Researcher: Which surface of the target, a bacterial PIN domain nuclease, does this nanobody cover?

Modeller: A mostly helical face, with a hydrophobic patch among charged side chains, and the loops beside it. The structures, and every verdict on whether binding rises, falls or holds, come from computation rather than measurement.

Researcher: The target sequence is: MPVDVIIDTNIWIDFFGNESDPTLETILSEGRGYLTPIIVSELISGCRNVKDEEQIISLIRDLPVIDCPLDHWERVGYLRRLCQKKGINLTIPDAHIAQCTLDMDGLLLTRDQVFIKAARVIGLRLF

The starting nanobody is: QVQLVESGGGLAQAGGSLRLSCAASGRTSLITSMAWFRQPPGKEREFVAAGGRRMYSTYYADSVKGRFTISRDNAKNTVYLQMNSLKPEDTAVYYCAASRFGPTSDEENYAYWGQGTQVTVSS

Predicted complex (target, then binder):
């Protein structure tokens, strides 16, 4: 039963840097990949030239971006506070990415170790 | 902010079935996951089942796997626990719980709780 996948920024950066990623390619071919508003911002801010920017704009056009109203941000705050109590320091962007994943009952594809530490605490599923 | 109301408890015979319901109201957008816990007579409250917003992720205590099913009716903002093949050991007060976080068996992660509903299974 395929569930939707949020693909973290560093996975995208490696992919656009010509690294083969069969897992990501499969997720995309199945139409399961999602962006978050913060990942969009991170990708844009990382662009070094017009060609990078054109790639990112095309990606934004082609993939769904999860909607994040005010109650999402309240829950980001609660999630971050829970992790802090357990000694896990999630930045606001990381807590947002995790919360988006929880909101869609999906999976997060990431290499960032902070999510591995947080997963059991917050009920996050990793790809 | 979130209110949970259980119903459907009662008396059953061993081998029988019951379905518990939990209706959520208030700021239900704060709910990411829902769970059932139970407190047997003279024992600590224990985890039964939990599920995420879409019930794609579900978890069950070993003692109920294969007999109990957590499910959801999105139109009614209601979560269910279908309890089949009931045993006297299933006798407990059953509590609905809701979390701002993903489904876990950790009672501490659930901020919202119902009042409980009694389930009694006789042999």
């Amino acid at each position: 039963m395929p569930v939707d996948v949020i693909i973290d920024t560093n996975i995208w950066i490696d992919f656009f840097g010509n690294e083969s990623d069969p897992t990501l390619e499969t997720i995309l071919s199945e139409g399961r990949g999602y962006l978050t508003p913060i990942i969009v911002s991170e990708l844009i801010s990382g662009c070094r030239n017009v060609k990078d920017e054109e790639q990112i704009i095309s990606l934004i056009r082609d993939l769904p971006v999860i909607d994040c109203p005010l109650d999402h941000w309240e829950r980001v705050g609660y999630l971050r506070r829970l992790c802090q109590k357990k000694g896990i320091n999630l930045t606001i962007p990381d807590a947002h990415i995790a919360q988006c994943t929880l909101d869609m009952d999906g999976l997060l594809l990431t290499r960032d170790q902070v999510f591995i530490k947080a997963a059991r605490v917050i009920g996050l599923r990793l790809f | 902010q979130v209110q949970l109301v259980e119903s459907g408890g009662g008396l059953a015979q061993a081998g029988g079935s019951l379905r518990l319901s939990c209706a959520a109201s208030g700021r239900t957008s704060l709910i990411t996951s829902m769970a059932w816990f139970r407190q047997p007579p003279g024992k600590e409250r224990e985890f039964v089942a939990a599920g995420g917003r879409r019930m794609y992720s579900t978890y069950y205590a070993d003692s109920v796997k294969g007999r109990f099913t957590i499910s959801r009716d999105n139109a009614k903002n209601t979560v269910y626990l279908q309890m089949n093949s009931l045993k006297p050991e299933d006798t407990a007060v059953y509590y609905c719980a809701a979390s701002r976080f993903g489904p876990t068996s950790d009672e501490e992660n659930y901020a919202y709780w119902g009042q409980g509903t009694q389930v009694t299974v006789s042999s």

Numbering runs sequentially along each chain, without an antibody scheme. Where do the CDRs sit?

Modeller: CDR1 lies by target E74 and R75, CDR2 runs along target D103 to D105, and CDR3 reaches target Y78, L79, L82 and I122. Each round is compared with the reference, the best design so far.

Researcher: Should R54Y bind the target worse than the starting design?

Modeller: No, it is predicted to bind far better, and becomes the reference. In CDR2, the arginine forms a salt bridge with target D4 and a hydrogen bond to the target M104 backbone. Tyrosine gives these up, but still rests against target M104 and D105 and keeps the backbone bond to D105. Binder T32 and R53 gain hydrogen bonds to target R75 and D103, respectively, so the ring may seat the neighbouring loops better.

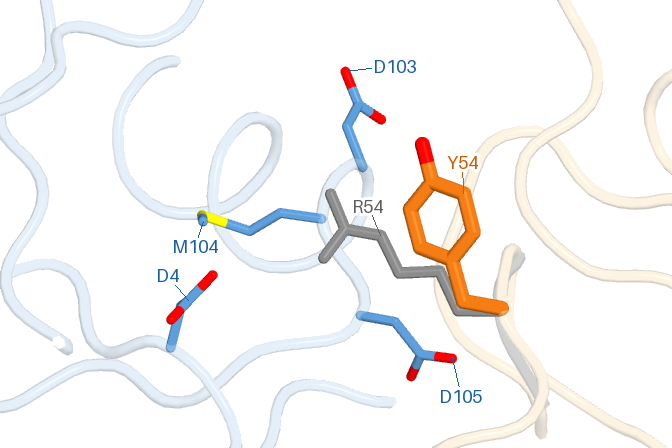
R54Y beside target D4, D103, M104 and D105, with the old side chain gray, the new one orange and target residues blue. In every panel, a dashed line is a polar contact in that particular model; the text goes by what most predictions agree on, which may be fewer bonds.

Researcher: True or false: with Y54G, the binder no longer binds as well as the reference.

Modeller: True, predicted binding is far weaker. Glycine keeps the backbone bond to target D105 but has no side chain to lay against M104 and D105. The hydrogen bonds just gained by binder T32 and R53 also go. Tyrosine stays.

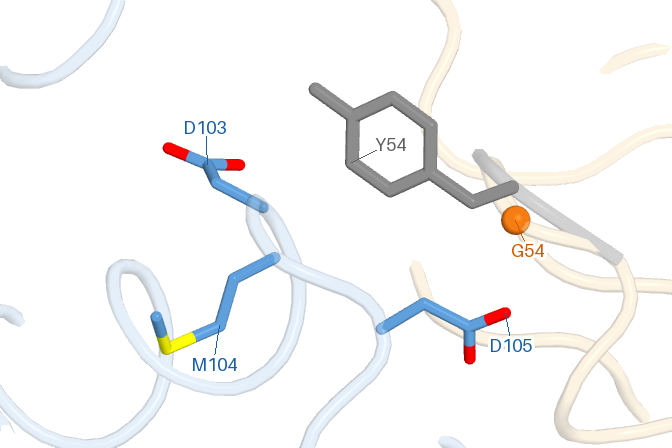
Y54G with target D103, M104 and D105.

Researcher: What does Y59W/E108Q do to affinity?

Modeller: It lowers predicted affinity, so neither is kept. Binder Y59 only grazes target R125, and tryptophan finds no lasting contact. In CDR3, neutral glutamine loses the salt bridge from E108 to target K86. That is a plausible cause, though the pair cannot be separated.

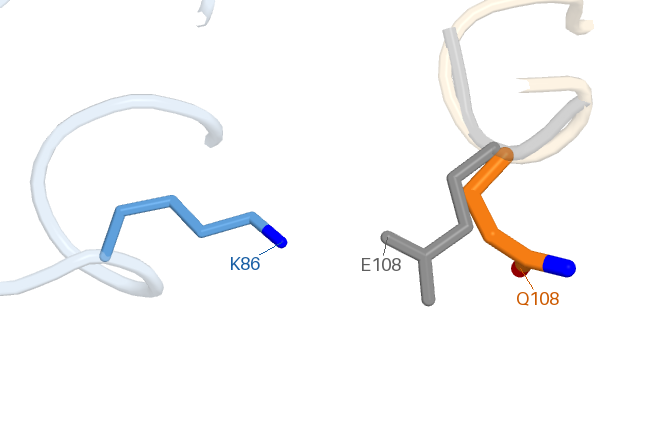
E108Q with target K86.

Researcher: Is Y54N/T104N a poorer binder than the reference?

Modeller: Yes, far poorer in the prediction. Asparagine at 54 hydrogen-bonds to the target M104 backbone, but loses the packing against that residue and the backbone bond to D105. Binder position 104, in CDR3, only skims the target with either side chain. I suspect the missing ring, without being able to isolate it.

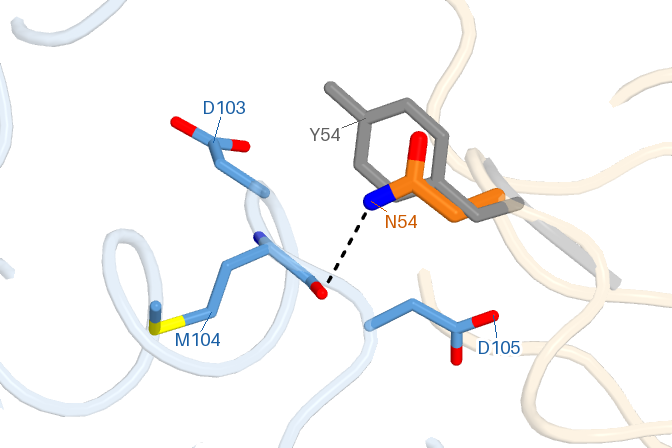
Y54N with target D103, M104 and D105.

Researcher: Does R53K/Y54D weaken or strengthen the binder's grip?

Modeller: It greatly weakens the modelled grip. Lysine keeps the charge of binder R53 but loses its packing and hydrogen bond with target D103. Aspartate at 54 retains only the backbone bond to target D105, and brings negative charge to an acidic stretch. Either could hurt.

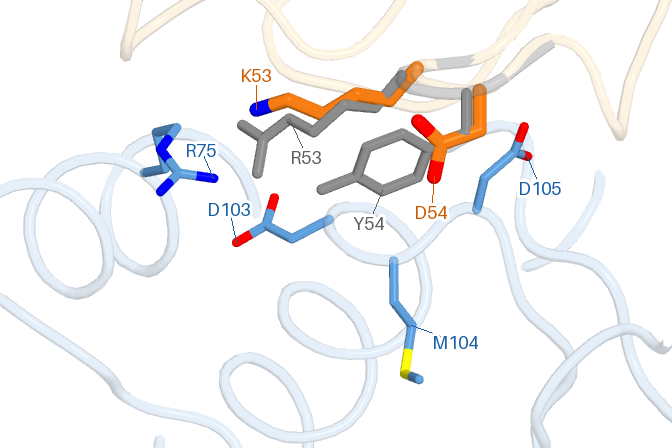
R53K/Y54D with target R75, D103, M104 and D105.

Researcher: Should we expect R27I/S29D to bind worse than the reference?

Modeller: Yes, it is predicted to be far worse. In CDR1, isoleucine removes the salt bridge from R27 to target E74. Aspartate replaces the hydrogen bond from S29 to target D71 with a close approach of like charges. Both seem ill suited to this acidic edge.

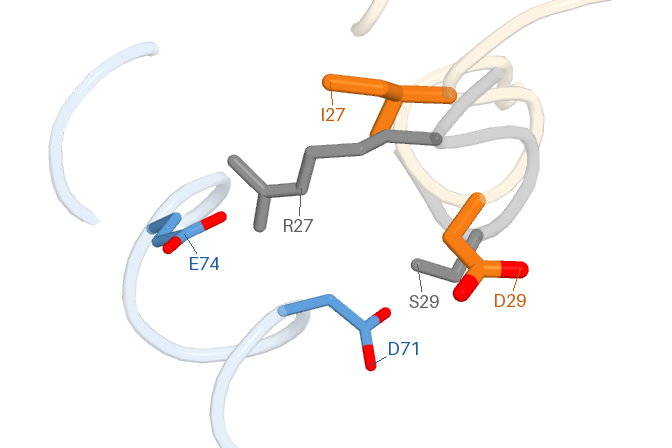
R27I/S29D with target D71 and E74.

Researcher: True or false: Y54W falls short of the reference.

Modeller: True, by a wide predicted margin. Tryptophan lies against target M104 and D105 and keeps the backbone bond, just as tyrosine does, so the contacts do not explain the drop. Being aromatic is apparently not enough here.

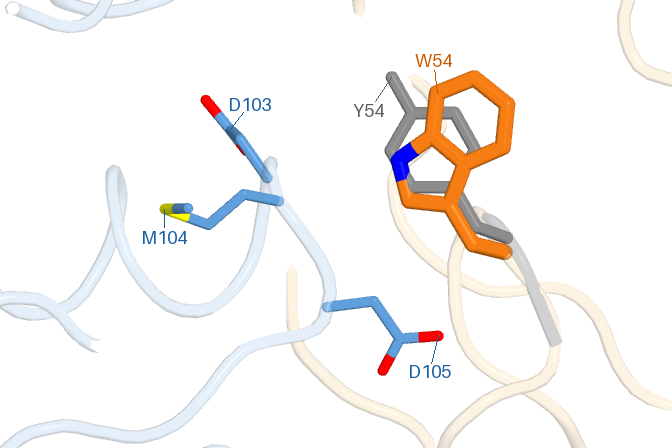
Y54W with target D103, M104 and D105.

Researcher: Tell me what S29L/L30F does to affinity.

Modeller: It lowers computed affinity sharply. Leucine at 29 cannot make serine's hydrogen bond to target D71 and hardly reaches the surface. Phenylalanine at 30 spreads from target R75 onto D71, E74 and Y78, yet that wider coverage does not translate into a gain for the pair.

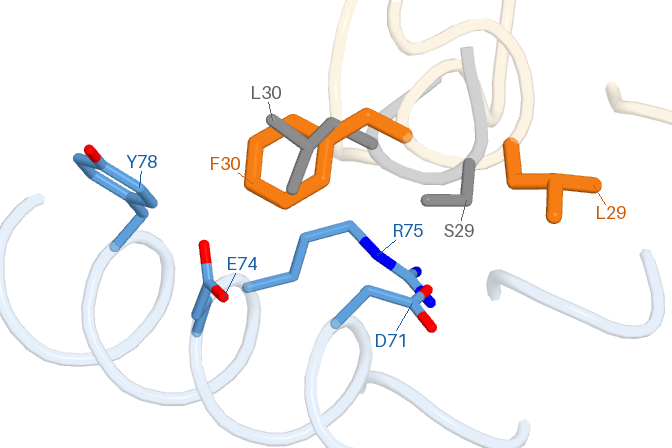
S29L/L30F with target D71, E74, R75 and Y78.

Researcher: Is S29Y a poorer binder?

Modeller: Yes, it is predicted to be much poorer. Tyrosine trades the hydrogen bond to target D71 for one to E74, and adds a backbone bond to R75. Meanwhile binder L30, T32 and R100 lose contacts with target R75. The larger side chain may displace its neighbours.

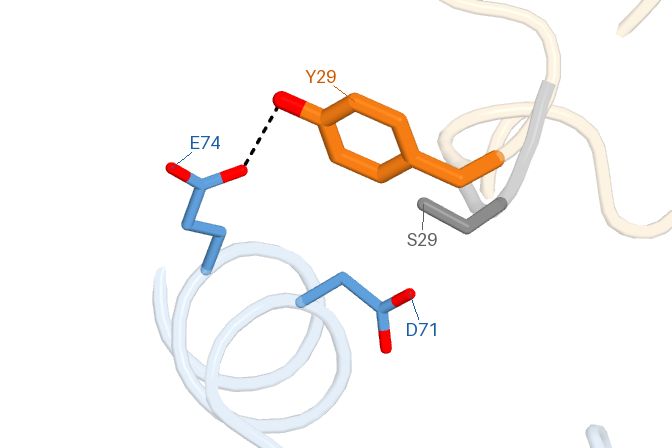
S29Y with target D71 and E74.

Researcher: Does T32V/Y59R loosen or tighten the grip?

Modeller: It tightens the predicted grip, and this pair enters the reference. In CDR1, T32 hydrogen-bonds to target R75 and D103 and touches L102. Valine, similar in size but nonpolar, nestles against all of them, suggesting that snug packing can replace those bonds. Arginine at 59 has no persistent target contact. Valine is the likelier contributor, but neither is tested alone.

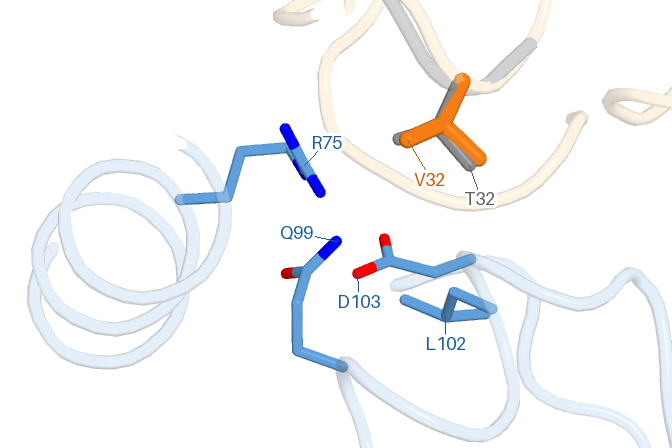
T32V with target R75, Q99, L102 and D103.

Researcher: In deciding what to keep, should we expect G102Y to bind worse?

Modeller: Yes, far worse by prediction. Binder G102, in CDR3, makes a backbone-to-backbone hydrogen bond with target I122. With tyrosine, no reliable bound arrangement emerges, so its contacts cannot be described. Perhaps this close approach leaves no room for a ring, or needs glycine's flexibility.

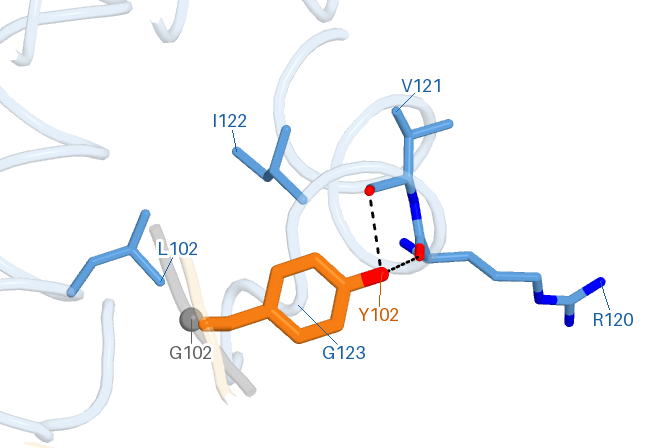
G102Y with target L102, R120, V121, I122 and G123.

Researcher: True or false: with Y56N, the binder binds less well.

Modeller: False, it is expected to bind about as well, and the reference stands. Like the CDR2 tyrosine, asparagine sits against target V3 and D105 and keeps the backbone bonds to D105 and R125. It adds a hydrogen bond to the D105 backbone without evident benefit. The ring seems dispensable here.

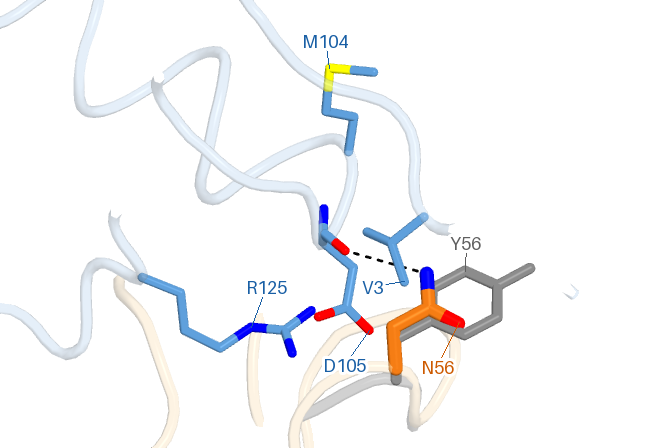
Y56N with target V3, M104, D105 and R125.

Researcher: What does Y56R/T104S do to affinity?

Modeller: It lowers it in the prediction. Arginine keeps the backbone bonds at 56 and adds a hydrogen bond to the target M104 backbone, but leaves target V3. Serine at binder 104 loses threonine's faint contact with target R120 to G123. Either loss might be responsible.

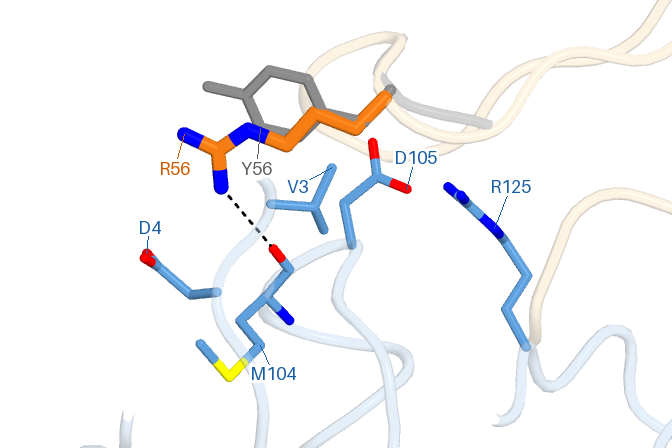
Y56R with target V3, D4, M104, D105 and R125.

Researcher: Is S29Y/Y56D a poorer binder than the reference?

Modeller: Yes, a far poorer one as modelled. Tyrosine at 29 again loses the hydrogen bond to target D71. Aspartate at 56 loses target V3 and sets its charge beside acidic D105. Since S29Y alone fares badly on the earlier reference, the aspartate's share is uncertain.

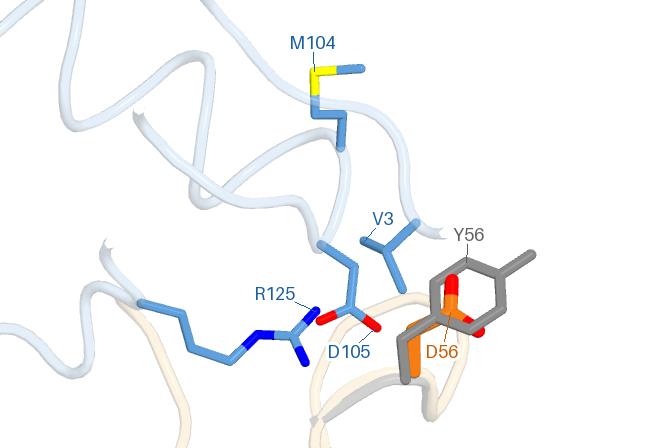
Y56D with target V3, M104, D105 and R125.

Researcher: Does F101I weaken or strengthen the grip?

Modeller: It is predicted to weaken it greatly. The CDR3 phenylalanine lies across target Y78, L79 and L82. Isoleucine keeps L82 but shifts to target L102 and I122, while binder V32 loses target R75 and D103. This patch seems to need the broad, flat ring as well as hydrophobicity.

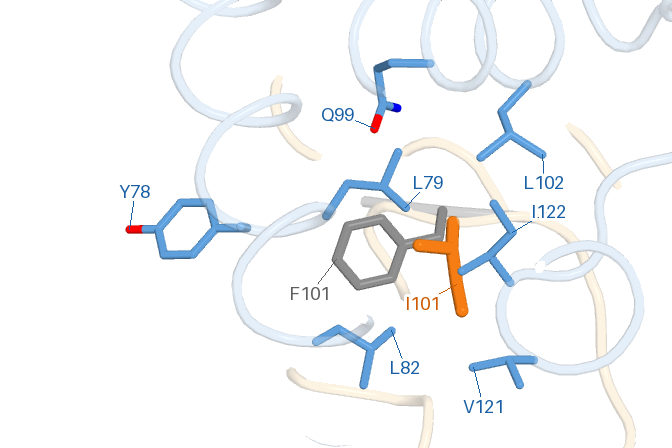
F101I with target Y78, L79, L82, Q99, L102, V121 and I122.

Researcher: Should R100Y bind worse than the reference?

Modeller: No, it is predicted to bind better, and becomes the reference. In CDR3, tyrosine preserves arginine's packing against target R75 and Y78 and its backbone bond to Q99. Binder L30 gains contact with target E74, and F101 with target I122. A neutral ring probably suits a site beside target R75 and R81 better than another positive charge.

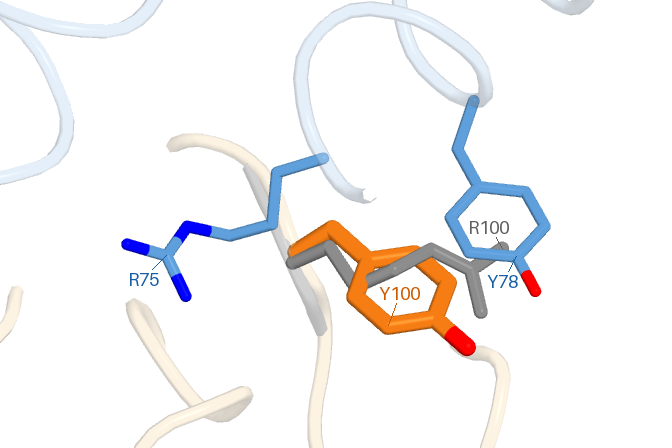
R100Y with target R75 and Y78.

Researcher: Which design comes out best overall?

Modeller: The one carrying T32V/R54Y/Y59R/R100Y, with a confidently modelled interface and far better predicted binding than the start. Its sequence is: QVQLVESGGGLAQAGGSLRLSCAASGRTSLIVSMAWFRQPPGKEREFVAAGGRYMYSTRYADSVKGRFTISRDNAKNTVYLQMNSLKPEDTAVYYCAASYFGPTSDEENYAYWGQGTQVTVSS

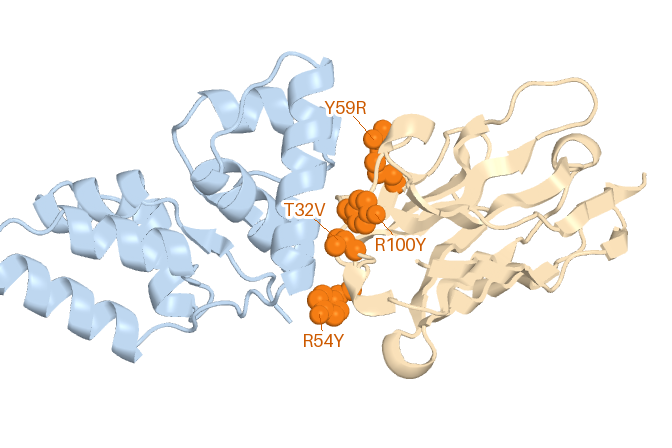
The whole final complex, with the target pale blue, the binder pale orange and side chains that differ from the start as orange spheres.

Researcher: What does this target want from a binder?

Modeller: The predictions favor aromatic rings at binder 100 and 101, tyrosine over target R75 and Y78 and phenylalanine on the hydrophobic patch, followed by G102 against the target I122 backbone. In CDR2 they favor backbone bonds to target D105, with tyrosine specifically at 54, while 56 accepts tyrosine or asparagine. CDR1 does best with a small hydrogen-bonding serine at 29, facing target D71.

Evidence from paired substitutions is less certain, but supports valine at binder 32 and keeping binder R27, R53 and E108 opposite target E74, D103 and K86, respectively. The predictions argue against bulk at binder 29 or 102, swapping the rings at 54 or 101 for the alternatives tried, and, more tentatively, placing acidic side chains beside target D71 or D105.